Shaping a nanobody against a Bet v I/major latex protein domain

The target is a Bet v I/major latex protein domain-containing protein from the Proteaceae, and the sequence used may represent only one domain of it.

Target sequence: MAGEVATFEVEIEIKTPVQKFFNIYADHVTLLPQVLPDMFKSTTVVKGDGKSVGSIVDWEYMLEPPTVETARQTIEAIDEENMLLTKRFYGGDLGKKFHTYRATLKAYKKGGKDYVKWSVDIEKTHDEILEPHDYMEFVEKFTKEFDSHLANANIAV

The binder is a nanobody of 126 residues, numbered sequentially along the chain and not by an antibody scheme.

Starting sequence: QVQLVESGGGLVQAGGSLRLSCAASGRTFSDYSMGWFRQAPGKEREIVGAIRYDGTMSYYADSVRGRVTISRDYAQNTVYLQMNSLKPEDTAVYYCAAAQSKKWSVAISEDEYDYWGQGTQVTVSS

The site on the target joins a strand, from A6 to I12, with a helix bearing H133, M136, E137, E140 and K144. Together with neighbouring E4, D121 and E131, these form a markedly acidic surface. The starting binder pairs its backbone with the strand through CDR2 and the adjoining framework, while CDR3 rests against the helix. Nothing here was measured: all structures and binding effects are computational predictions. Each variant is built on, and compared with, the best design so far, termed the current lead.

The first variant carries I108T, in CDR3, where isoleucine lies against target E131 and H133. Its predicted consequence for complex formation is negligible, and the starting design remains the lead. Threonine forms a hydrogen bond to E131 but no longer reaches H133, so the polar gain may simply offset the lost packing.

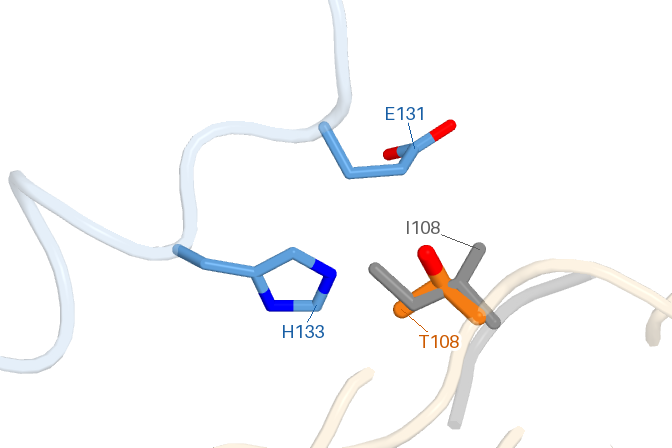
I108T beside target E131 and H133, with the old side chain in gray, the new one in orange and target residues in blue. Only one of the repeated predictions is pictured each time, with dashes for its possible hydrogen bonds; the text goes by what most predictions agree on, which may be fewer bonds.

M57R and Y59K alter CDR2, where methionine covers target V10, M136 and E140, and tyrosine touches target A6. Should the binder carry both, its affinity is predicted to fall sharply, and neither is kept. No reliable binding arrangement emerges. Positive charge might seem suited to an acidic target, but these positions face partly nonpolar patches that probably accommodate it poorly. The two effects cannot be separated.

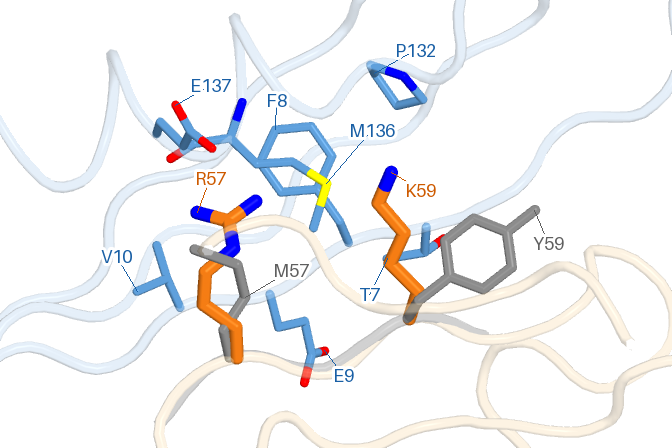
M57R and Y59K overlaid on the lead's pose, with target T7 to V10, M136 and E137.

Consider next S58N, at a CDR2 residue whose backbone hydrogen-bonds to that of target E9. It leaves predicted binding essentially unchanged and is not adopted. Asparagine retains the bond, as is plausible for an interaction that does not involve the side chain.

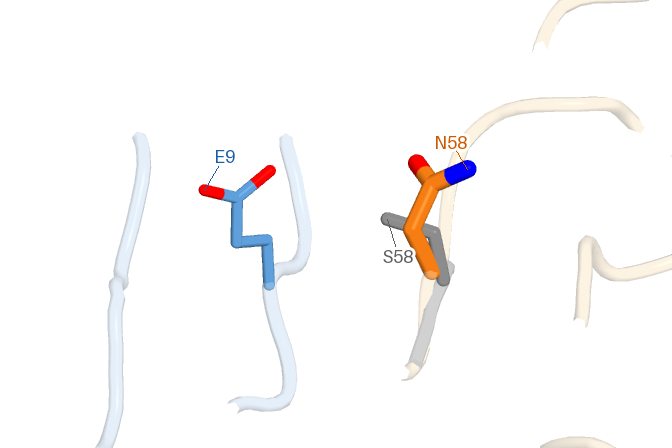
S58N beside target E9.

The following variant combines S58V, at that same strand-pairing position, with R52I, which replaces a CDR2 arginine salt-bridged to target E140. It loses much of its predicted affinity and is discarded. The model cannot place it with confidence. Removing the charge partner of E140 is a likely cause, although valine may contribute.

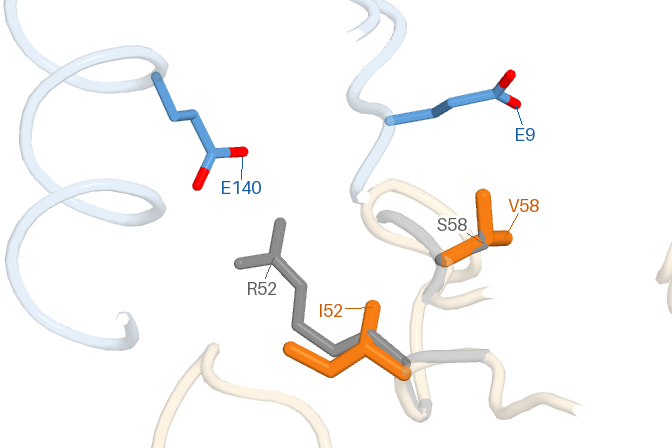
R52I and S58V overlaid on the lead's pose, with target E9 and E140.

T56Q and Y59S also lie in CDR2, where threonine pairs its backbone with target E11 and tyrosine contacts target A6. Their joint consequence for complex formation is a large predicted loss, so the lead stands. The binder's position becomes uncertain. Glutamine may support the strand less well than a β-branched residue, and serine offers little packing surface, but this pair cannot distinguish those explanations.

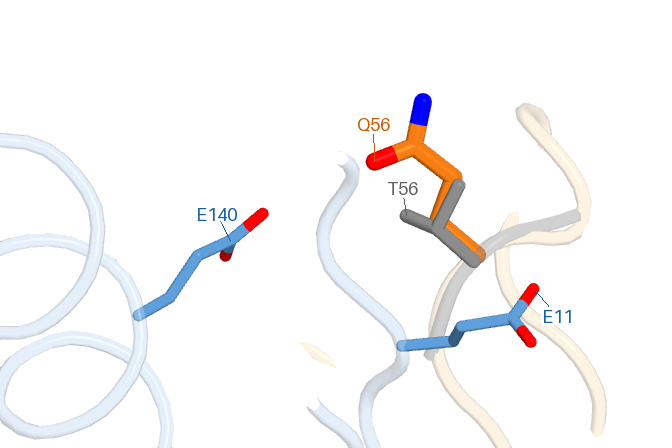
T56Q near target E11 and E140.

In CDR3, S105R replaces a serine that both touches and hydrogen-bonds to target H133. With this mutation, affinity is expected to rise, and the variant becomes the current lead. Arginine stays against H133 without the hydrogen bond. Elsewhere, binder Y59 gains contact with target F8, while binder M57 leaves target E140. A long, positive side chain plausibly suits a position flanked by target E131 and E137.

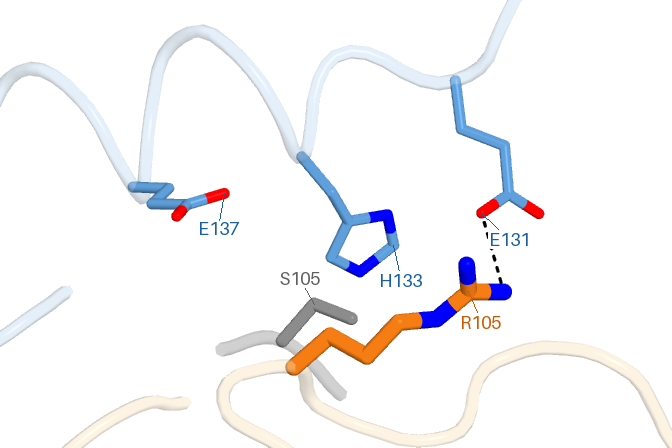
S105R among target E131, H133 and E137.

T56I returns to the CDR2 threonine paired with the backbone of target E11. It helps predicted binding and joins S105R in the current lead. The backbone bond persists and no new contact appears, so the contacts do not explain the gain. One possibility is that isoleucine preserves the β-branching that favors a strand while adding nonpolar surface near the target.

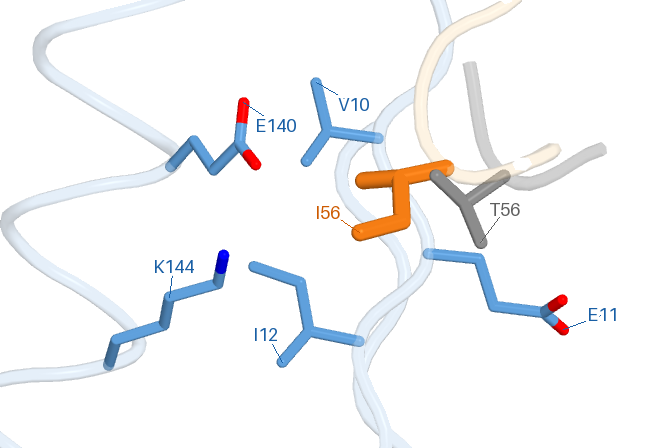
T56I with target V10, E11, I12, E140 and K144.

Y59S is now examined alone, replacing a tyrosine that rests on target A6 and F8. This variant loses predicted affinity by a wide margin and is dropped. Serine still touches F8 but not A6, and binder framework residue R65 loses its contacts with target V5 and A6, including a hydrogen bond to the V5 backbone. The ring therefore appears to support neighbouring parts of the interface. Y59S could also suffice to explain the earlier result with T56Q.

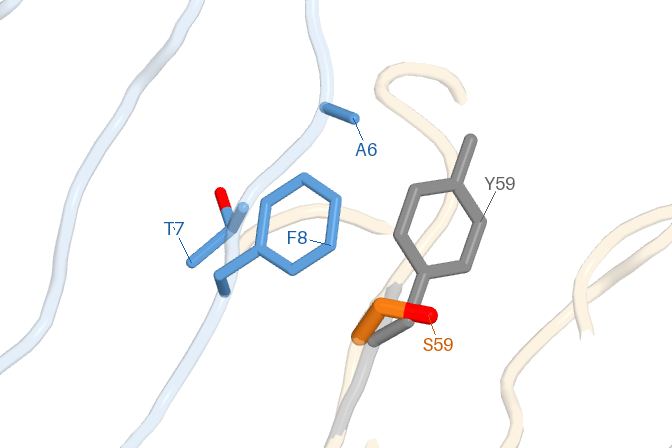
Y59S beside target A6, T7 and F8.

Y59P replaces the same tyrosine over target A6 and F8. Its computed consequence for complex formation is a severe loss, leaving the lead as it is. No dependable pose is found. Proline lacks the aromatic surface and has no backbone amide hydrogen, so it probably also distorts the segment that pairs with the target strand.

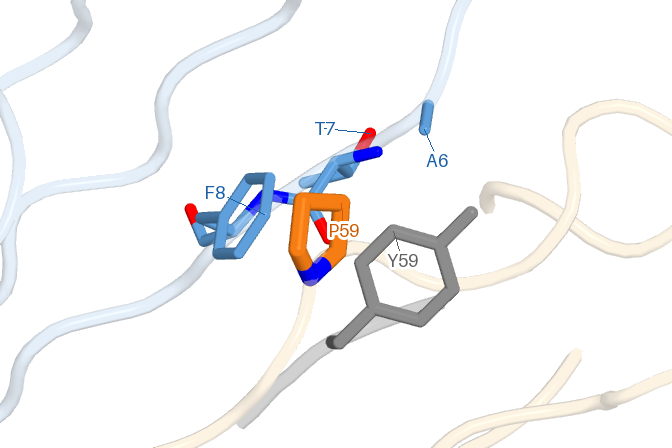
Y59P overlaid on the lead's pose, with target A6, T7 and F8.

K102Q and S109R change CDR3 residues that make no persistent contact with the target. Should the binder carry both, its affinity is predicted to rise, and the pair passes into the current lead. Neither new residue makes a lasting contact either, so the interface offers no direct explanation. Net charge is unchanged, but moving a positive charge toward target E131, or altering the loop's shape, might help. Neither mutation can be credited individually.

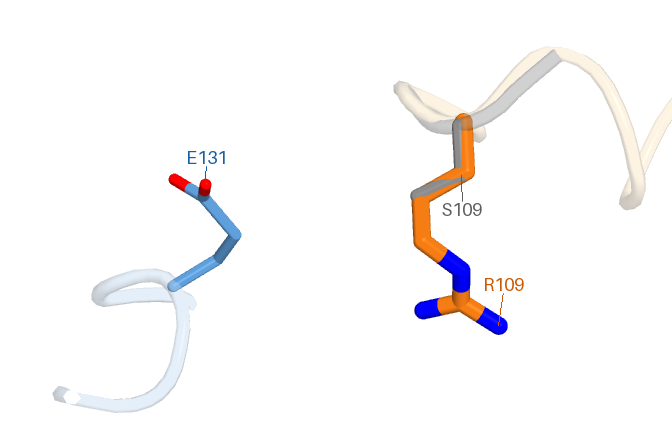
S109R near target E131.

We turn to V106L, at a CDR3 valine that in the current lead touches target F8 and makes a backbone hydrogen bond to target H133. It has little effect on predicted binding and is not retained. Leucine keeps both interactions, although binder D62 loses a hydrogen bond to the target V5 backbone. The position seems to tolerate a slightly larger aliphatic side chain without benefiting from it.

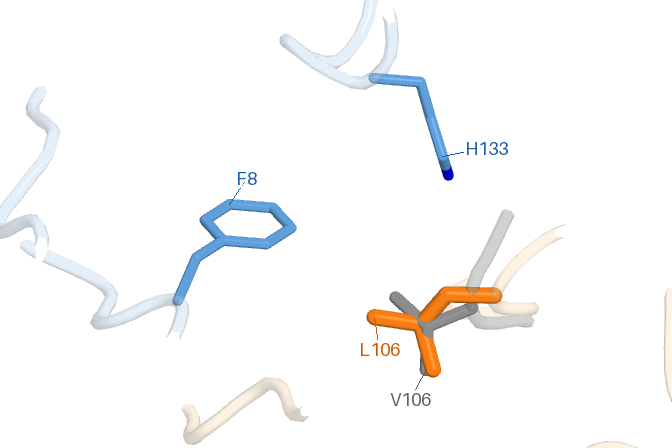
V106L beside target F8 and H133.

R52H and Y59N replace the arginine bridged to target E140 and the tyrosine lying on target A6 and F8. The double variant loses affinity heavily in the prediction and is set aside. Its placement is unresolved. Histidine is shorter than arginine and mostly neutral, while asparagine lacks a ring, so either change could be responsible.

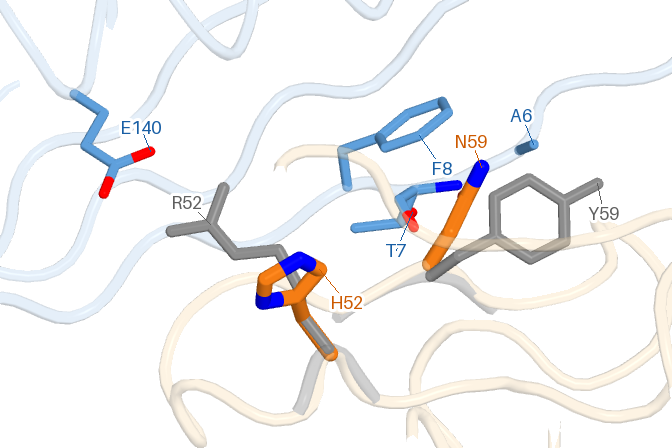
R52H and Y59N overlaid on the lead's pose, with target A6, T7, F8 and E140.

R52D and R105Y act on the arginines facing the helix. Binder R52 pairs with target E140, while R105 lies against target H133 and by now also forms a salt bridge to E137. The predicted consequence for complex formation is a steep loss, and the lead is unaffected. The model settles on no convincing complex. Neither replacement can sustain its salt bridge, and aspartate probably adds repulsion near E140, where binder D54 already sits.

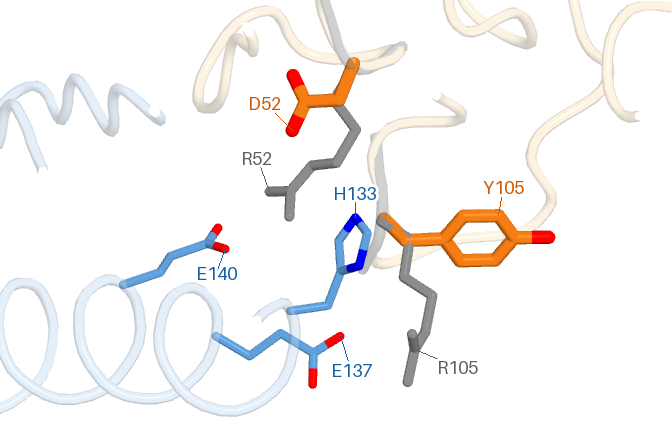
R52D and R105Y overlaid on the lead's pose, with target H133, E137 and E140.

S58R and Y59H change adjacent CDR2 residues, the serine paired with the backbone of target E9 and the tyrosine over target A6 and F8. With both present, affinity is expected to hold roughly steady, and the lead is kept. Arginine preserves the backbone bond and adds salt bridges to target E9 and E11, while histidine touches F8 but not A6. Binder Y60 gains packing against target T7, and binder V106 loses its hydrogen bond to target H133. Histidine's ring may substitute adequately for tyrosine, or the new salt bridges may conceal a penalty.

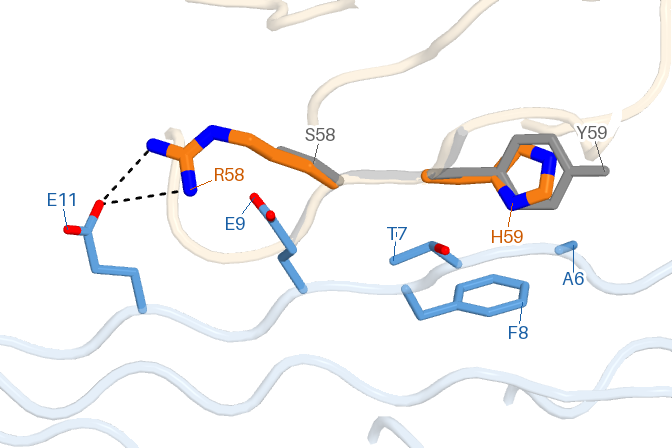
S58R and Y59H with target A6 to E9 and E11.

Consider R52Y together with M57L, replacing the partner of target E140 and the methionine that spans target V10 and M136. The pair greatly weakens predicted binding and is not carried forward. Its position on the target cannot be established. Leucine is a conservative substitution, so suspicion falls on the missing arginine, although a branched side chain might also fit poorly between strand and helix.

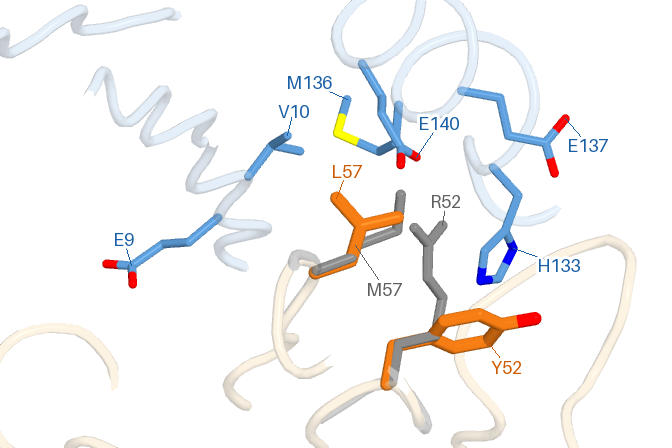
R52Y and M57L overlaid on the lead's pose, with target V10, M136, E137 and E140.

Y32F alters a CDR1 tyrosine with no stable target contact. The variant keeps approximately the same predicted affinity and does not displace the lead. Phenylalanine likewise stays clear of the target, suggesting that the hydroxyl matters little here. The hydrogen bond from binder D62 to the target V5 backbone disappears, with no evident cost.

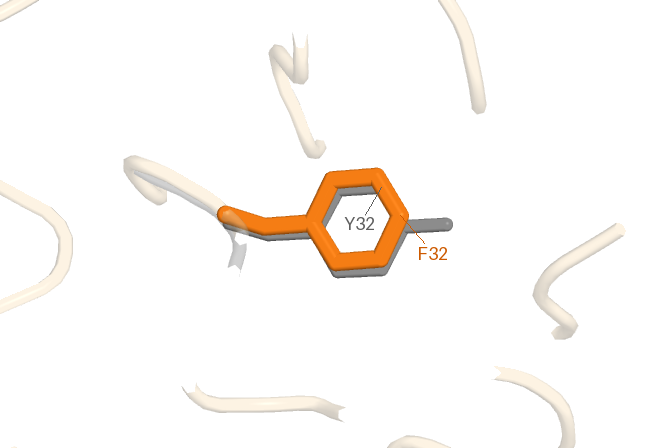
Y32F, with no target residue close enough to be drawn.

The best design overall thus carries T56I, K102Q, S105R and S109R. Its predicted binding is far better than that of the starting nanobody, and its interface is modelled with confidence.

Final sequence: QVQLVESGGGLVQAGGSLRLSCAASGRTFSDYSMGWFRQAPGKEREIVGAIRYDGIMSYYADSVRGRVTISRDYAQNTVYLQMNSLKPEDTAVYYCAAAQSQKWRVAIREDEYDYWGQGTQVTVSS

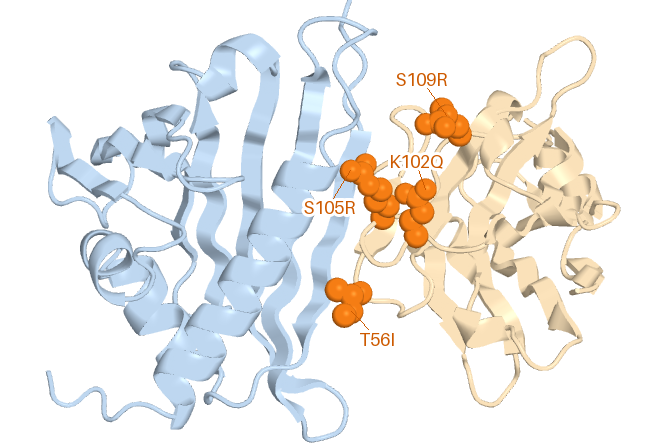
The final complex, with the target in pale blue, the binder in pale orange and the mutated side chains as orange spheres.

The predictions favor a binder that pairs its backbone at positions 56, 58 and 60 with target E11, E9 and T7, supported by binder D62 and R65 near target V5. Position 56 does better with isoleucine than threonine, whereas 58 accepts serine or asparagine, and arginine when accompanied by H59. Position 59 appears to need an aromatic ring against target F8, with tyrosine the best supported choice. Nonpolar packing comes from binder M57, over target V10 and M136, and from valine or leucine at 106, while 108 tolerates isoleucine or threonine.

Along the acidic helix, the predictions favor arginine at binder positions 52 and 105, facing target E140 and E137, with Q102 and R109 retained as a pair. They argue against serine or proline at 59 and, less directly, against positive charge at 57 and 59. Replacing R52 is also best avoided, since every variant lacking it is predicted to bind far worse, although each carries a second mutation.